The target is TusD, a subunit of a sulfurtransferase complex from Candidatus Schneideria nysicola.

Target sequence: MKILTYCIMVTGGVYGSQRSIHALQFSKALLKRQHLIKSIFFYQEGVYNAYQITSLDHNHIDLFNNWKALSKKYHIKLNVCISAAIRRGIIDKKKKDCYGNFIFSSLNTLIKDVLICDRFIQF

The starting binder is a helical minibinder with this sequence: QISESNLENLLQAFAIIFPDMDEEDEEDIDGFIQVLRELAKKFPPSSKIRRQLEAFVEEFAKNKGNGGEAPELKKEFLEDLMKMLKKSQ

Structure prediction before any mutation:
């Protein structure tokens, strides 16, 4: 069996879209099949996955903590596009630290990861 | 060495990024253009695929340098490039 390395892009937000939930489910399925995820790159509305919402109700999946746990368990880079985050007002230019394991990154980081992975999948 | 699947992945990423770029993204996109320029060099100078890759890179750079929007990446264009890369391997 050939082990494949994936680069995953998430463009759907936390509310109003199922794309982030599907990306998380797909990521878990890949890892259960023992494939590798090099990195996950959050772009467009996907940058809201890096924003912890402290008032989540019982009907919503806690995407922030699920991504954090996945990243810690499997050593997966969680990259948040800097420009997309600034455009959406969720990055403080004075604070470079990400929430949890999310790291602010450029589109050049995405290019490098895409070039070294077997698969690129966008949600 | 860039494989056919790596090129397909890169072109798919371009298709997602191009419609949403702003001025800050354009500086980041210079890296994409350089990668495509280097990829074109891996083909014979007179090959059809090298000419098409170089033409795409030049059109993108021209539109960026003139303050216009990046050219829309059509699915047919990407599919044509991928078919040509398959034949050139």
């Amino acid at each position: 069996m050939k082990i494949l390395t994936y680069c995953i892009m998430v463009t759907g937000g936390v509310y109003g879209s199922q794309r982030s939930i599907h990306a998380l489910q797909f990521s878990k399925a890949l890892l259960k099949r023992q494939h590798l995820i090099k990195s996950i790159f959050f772009y467009q509305e996907g940058v809201y996955n890096a924003y912890q919402i402290t008032s989540l109700d019982h009907n919503h999946i806690d995407l922030f903590n699920n991504w954090k746990a996945l990243s810690k368990k499997y050593h997966i880079k969680l990259n948040v596009c800097i420009s997309a985050a600034i455009r959406r007002g969720i990055i403080d230019k004075k604070k470079k630290d990400c929430y949890g394991n999310f790291i602010f990154s450029s589109l050049n980081t995405l290019i490098k990861d895409v070039l070294i992975c077997d698969r690129f999948i966008q949600f | 060495q860039i494989s056919e699947s790596n090129l397909e992945n890169l072109l798919q990423a371009f298709a997602i990024i191009f419609p949403d770029m702003d001025e800050e993204d354009e500086e980041d996109i210079d890296g994409f253009i350089q990668v495509l320029r280097e990829l074109a060099k891996k083909f014979p100078p007179s090959s059809k695929i090298r000419r098409q890759l170089e033409a795409f890179v030049e059109e993108f750079a021209k539109n960026k340098g003139n303050g216009g929007e990046a050219p829309e990446l059509k699915k047919e264009f990407l599919e044509d490039l991928m078919k040509m890369l398959k034949k050139s391997q």

The target's site combines strand residues M9, Y43, F120 and Q122, hydrophobic helix residues L107, I111 and L115, and a polar edge around S83 and R87. The binder meets it with helices 1 and 2 and the loop between them. All structures and binding outcomes here are computational estimates, and none has been measured. Each design makes replacements in the parent, the best binder so far, and is compared with it.

## Design 1

Is N9I/Q12L/D28I a gain, a loss or neutral for binding?

Prediction: A large loss. In the parent, binder N9 hydrogen-bonds to the backbone of target D118 and joins Q12 against target F120, while binder D28 touches target L107. Isoleucine cannot make that side-chain bond, which may matter, but the variant has no reliable pose to confirm this.

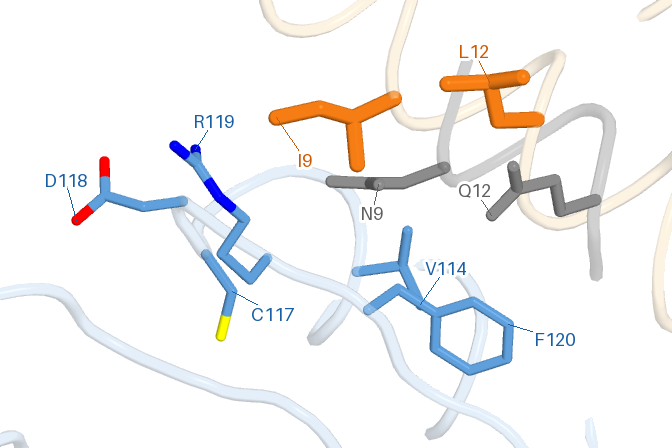
N9I/Q12L near target D118 and F120, with old side chains gray, new ones orange and target residues blue. Only one of the repeated predictions is pictured each time, with dashes for its possible hydrogen bonds; some don't hold up in repeat predictions, and the text doesn't count them.

## Design 2

Does L10T/I17S/D22Q improve recognition of the target?

Prediction: No, recognition worsens. The replacements shrink binder L10, which grazes target I111, and I17, which rests against target Y43 and L107. They also remove the charge pairing binder D22 with target R87. Lost hydrophobic and electrostatic contact are both plausible causes, though the new pose is uncertain.

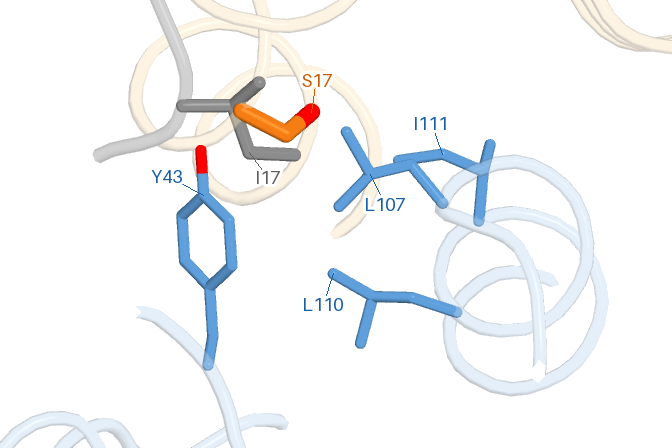
I17S near target Y43 and L107.

## Design 3

Is binding gained or reduced with I2M/E24V/N63Y?

Prediction: Gained. Binder M2 reaches target L115, where isoleucine had no steady contact. In the loop, E24 only brushed target I86, whereas V24 settles against target L107. Binder Y63, in helix 3, makes no lasting contact. Binder L10 and F14 now engage target I111, although D25 gives up its bonds to target S83 and R87. Better coverage of the hydrophobic patch probably outweighs that cost. This design becomes the parent.

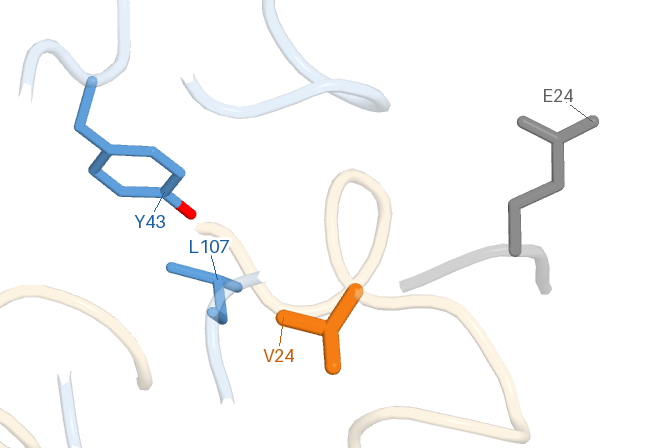
E24V near target Y43 and L107, with the old binder overlaid on the new pose.

## Design 4

Would you label N9R/Q12L/F32D a gain, a loss or neutral?

Prediction: A large loss. The parent's N9 bonds to the backbone of target C117 and D118, Q12 touches target F120, and F32 in helix 2 covers target L107 and I111. No dependable pose emerges, but aspartate is a likely liability because burying a charge against hydrocarbon is costly.

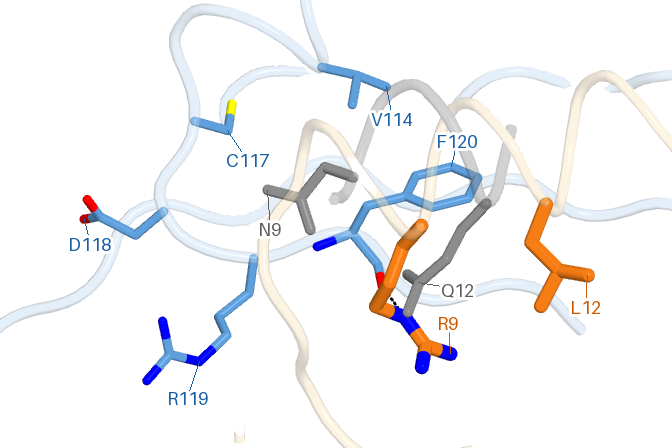
N9R/Q12L near target D118, R119 and F120.

## Design 5

Does N9T/L10Y/F32E confer better recognition?

Prediction: No, it worsens sharply. An acid again displaces binder F32. Threonine shortens the reach of position 9 toward the target backbone, and tyrosine adds bulk where binder L10 met target I111 and L115. With the pose unresolved, any of these could be responsible.

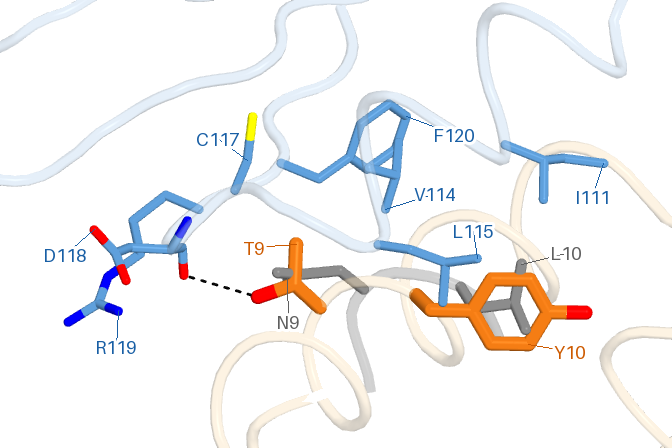
N9T/L10Y near target I111, L115 and F120.

## Design 6

Does I17M/E23M/D28S raise or reduce binding?

Prediction: It reduces binding greatly. Binder M17 keeps target L107 and adds Y43, and binder S28 preserves the backbone bonds of D28. Binder M23 stays against target R87 but loses glutamate's salt bridge to target R88. Elsewhere, binder F32 leaves target L107 and I111, and E27 loses its bond to target N108, suggesting that helix 2 sits less snugly.

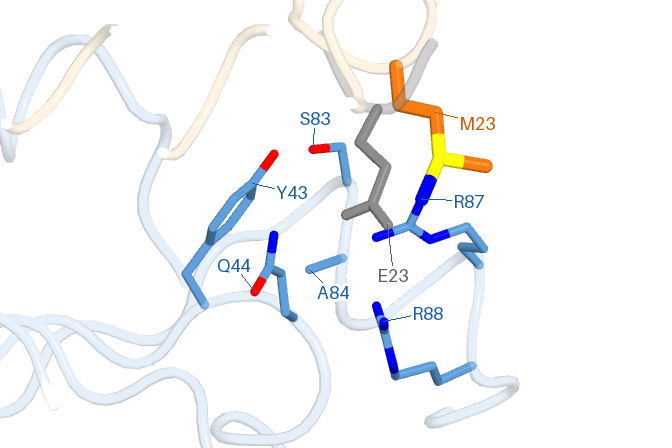
E23M near target S83, R87 and R88.

## Design 7

Is N6G/A13Q/I16L a gain, a loss or neutral?

Prediction: A large loss. All these positions lie in binder helix 1, where N6 bonds to the target backbone at L115 and C117, A13 faces target F120, and I16 fits against target M9, F120 and Q122. Glycine may weaken the helix and glutamine may crowd F120, but there is no trustworthy pose to check.

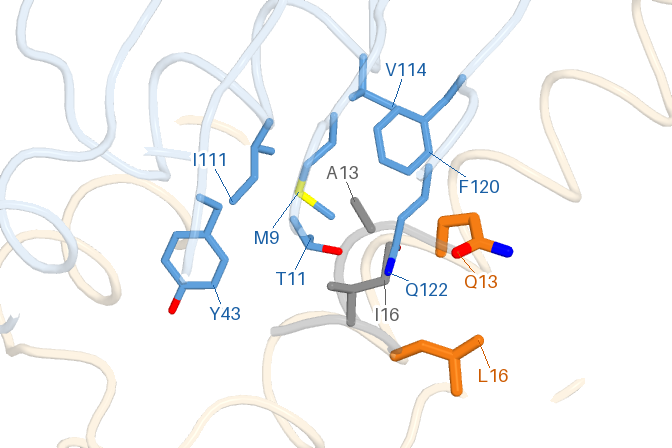
A13Q/I16L near target M9, F120 and Q122.

## Design 8

Does L10W/I16L/E27K improve recognition?

Prediction: No, recognition worsens. Binder W10 and L16 keep the partners of the residues they replace, but K27 lacks the backbone bond that E27 made to target N108. Binder F14 and V35 also lose target I111, perhaps because the bulky tryptophan displaces its neighbours.

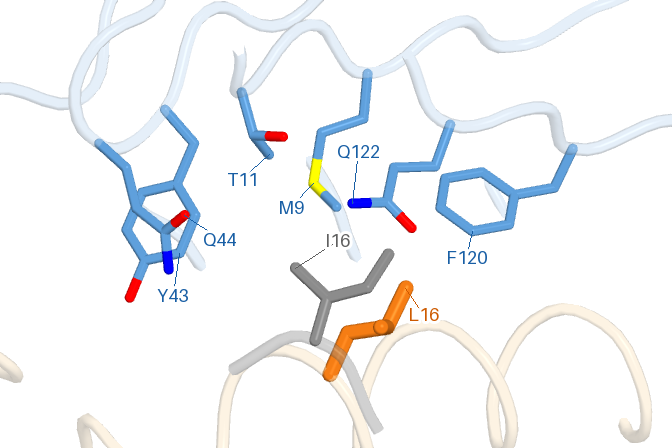
I16L near target M9, F120 and Q122.

## Design 9

Is binding gained or reduced with M2K/E23F/E38D?

Prediction: Gained. Binder F23 lies against target R87, giving up glutamate's backbone bonds and its salt bridge to target R88. An aromatic ring suits arginine's flat, charged group, which may help. Binder I16 and D20 also pick up target Y43. Binder K2 loses methionine's contact with target L115, and position 38 in helix 2 still has no steady partner. No replacement is isolated, so none takes sole credit. This design becomes the parent.

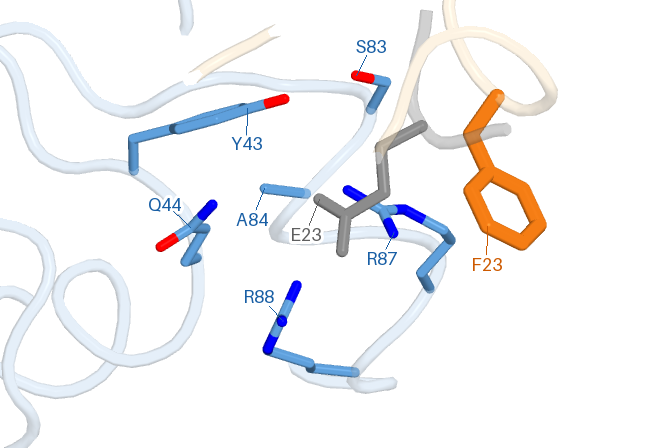
E23F near target S83, R87 and R88.

## Design 10

Would you label L10T/I17S/K41E a gain, a loss or neutral?

Prediction: A large loss. Binder K41 has no regular target contact, while L10 and I17 cover target I111 and L107. The pose is uncertain, but L10T/I17S also appears in design 2, suggesting that small polar residues serve this hydrophobic patch poorly.

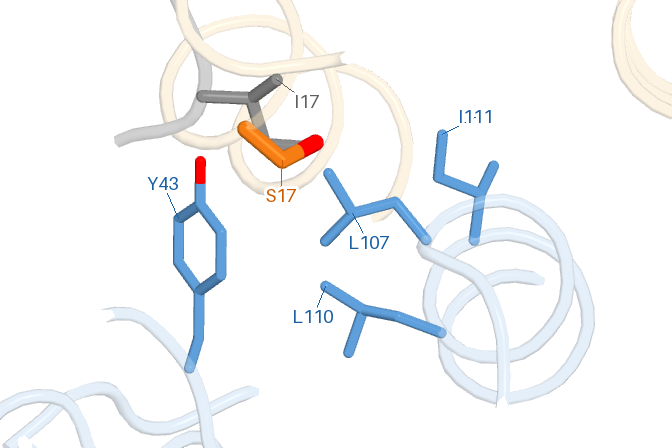
I17S near target L107 and I111.

## Design 11

Does A13S/D20I/D28E confer better recognition?

Prediction: No, it is far poorer. The binder adopts a different pose. Its position 13 moves from target F120 to Q122, and position 28 from target L107 and N108 to S83. Binder I20 touches target Q44 but lacks aspartate's hydrogen bond to target Y43 and salt bridge to R87. The parent's aspartates may help hold its orientation.

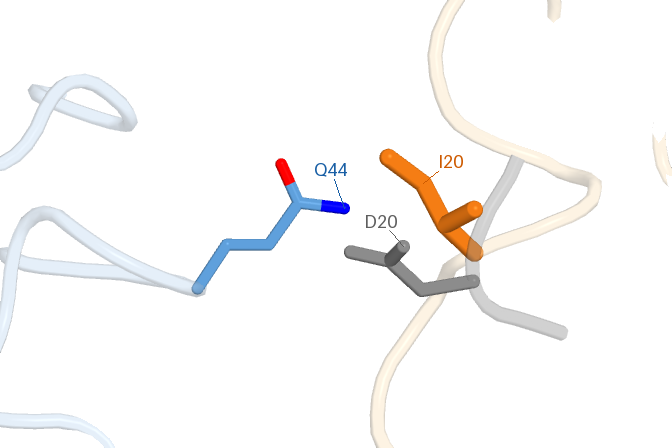
D20I near target Q44, with the old binder overlaid on the new pose.

## Design 12

Does N6Q/I17S/G67P raise or reduce binding?

Prediction: It reduces binding greatly. Binder Q6 gains a bond to the backbone of target L115, and loop position 67 remains without contacts. Binder S17 still touches target L107 but offers less hydrophobic surface, while F23 loses target R87 and V24 loses L107. Shrinking I17 may unsettle the neighbouring loop, though proline could also strain the fold.

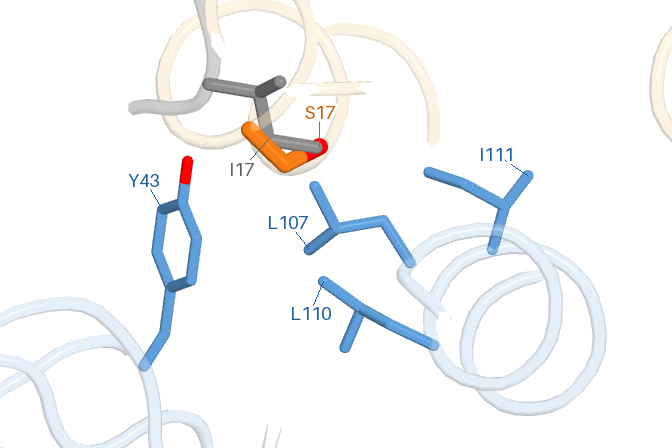
I17S near target Y43, L107 and L110.

## Design 13

Is S5Q/N9Q/E27K a gain, a loss or neutral?

Prediction: Roughly neutral, so the parent stays. Binder Q5 bonds to the backbone of target D118, which serine only grazed. Binder Q9 keeps asparagine's contact with target F120 and adds backbone bonds at target V114 and F120. Binder K27 retains its backbone bond to target N108. The extra bonds may merely repay the cost of shedding water.

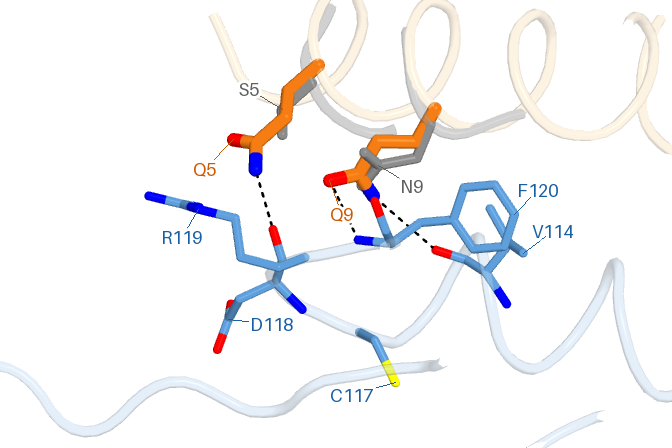
S5Q/N9Q near target V114, D118 and F120.

## Design 14

Does N9Q/L10F/F32Y improve recognition?

Prediction: No, it worsens sharply. Binder Q9 again bonds to the target backbone, and its tolerance in design 13 points toward the other replacements. Binder F10 still touches target I111, and Y32 both L107 and I111, but binder F14 loses I111 and D28 loses its bond to the target N108 backbone. The larger side chains may overfill this patch.

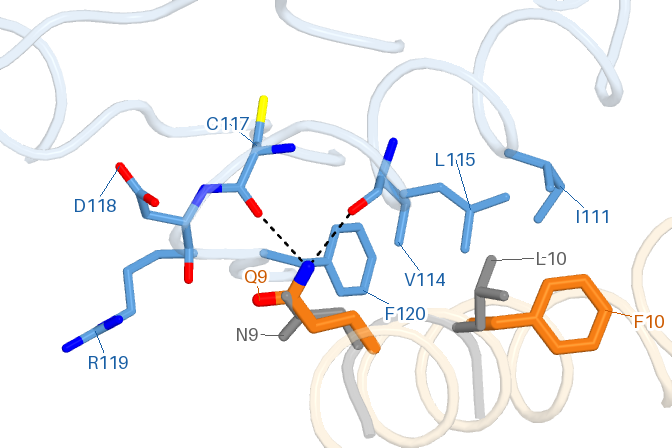
N9Q/L10F near target I111, V114 and F120.

## Design 15

Is binding gained or reduced with S5Y/N9M/D28V?

Prediction: Greatly reduced. Binder Y5 finds no steady partner, and methionine at binder position 9 lies along target R119 and F120. Binder V28 touches target N108, I111 and K112 but cannot reproduce aspartate's hydrogen bonds to N108. Binder L10 also loses target I111, and F23 loses R87. Added hydrophobic contact apparently cannot offset these changes.

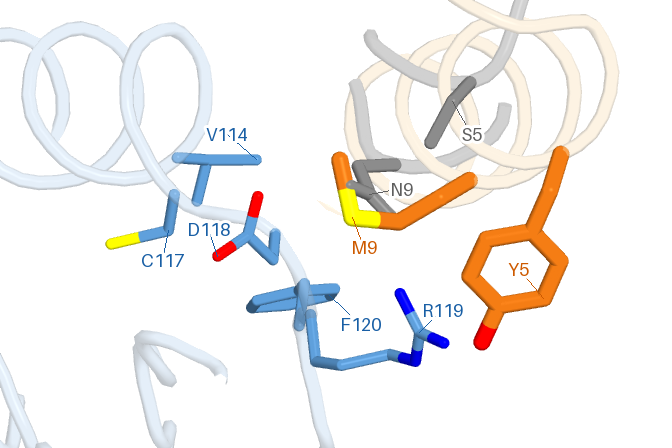
S5Y/N9M near target D118, R119 and F120.

## Design 16

Would you label F14M/I17T/D80E a gain, a loss or neutral?

Prediction: A large loss. Binder M14 only skims target I111, which phenylalanine covered, and position 80 in helix 4 has no lasting contact. Binder T17 touches target Y43 and L107, yet F23 and V24 lose their partners, as in design 12. The loop may depend on isoleucine's shape at 17.

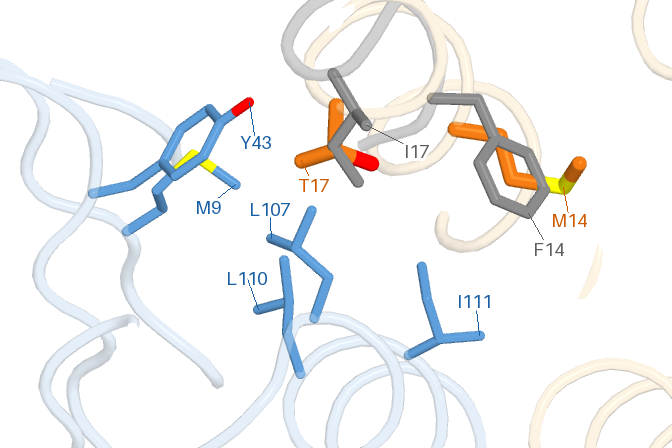
F14M/I17T near target Y43, L107 and I111.

## Design 17

Does N9E/D20E/D28Q confer better recognition?

Prediction: No, it is far poorer. Binder E9 adds a bond to the backbone of target F120. Binder E20 keeps its bonds to target Y43 and R87 but loses Q44, and Q28 holds target N108 only through its own backbone. Binder L10, F23 and V24 lose their contacts too. The longer side chains at 20 and 28 may disturb a close fit.

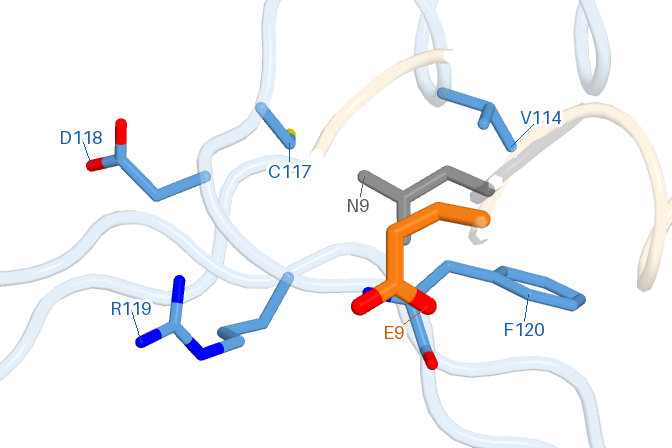
N9E near target R119 and F120.

## What the target wants

The best binder overall is design 9, predicted to bind far better than the start and modelled with a confident interface. It carries I2K/E23F/E24V/E38D/N63Y.

Final sequence: QKSESNLENLLQAFAIIFPDMDFVDEEDIDGFIQVLRDLAKKFPPSSKIRRQLEAFVEEFAKYKGNGGEAPELKKEFLEDLMKMLKKSQ

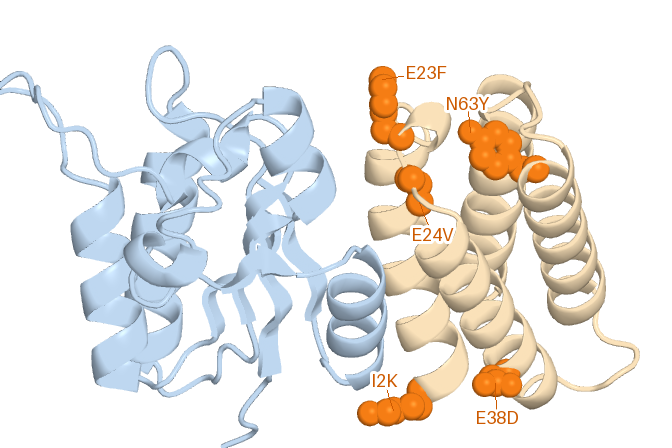
The final complex, with the target pale blue, the binder pale orange and side chains that differ from the start as orange spheres.

Because replacements come in groups, preferences at single positions are inferences. The predictions favor closely fitted hydrophobic coverage of target L107, I111 and L115 by binder L10, F14, I17, V24, F32 and V35. Along the target's strands, they favor a small A13 against F120, a branched I16 against M9, Y43, F120 and Q122, and an amide at binder position 9, either asparagine or glutamine.

At the edges they favor short acids, with binder D20 bonding to target Y43, Q44 and R87 and binder D28 to target N108, alongside an aromatic F23 against target R87.

They disfavor designs with charge at binder position 32, small polar residues at 10 or 17, bulky rings at 10, or substitutes for the aspartates at 20 and 28. A new contact is a poor reason to expect tighter binding if established contacts are lost around it.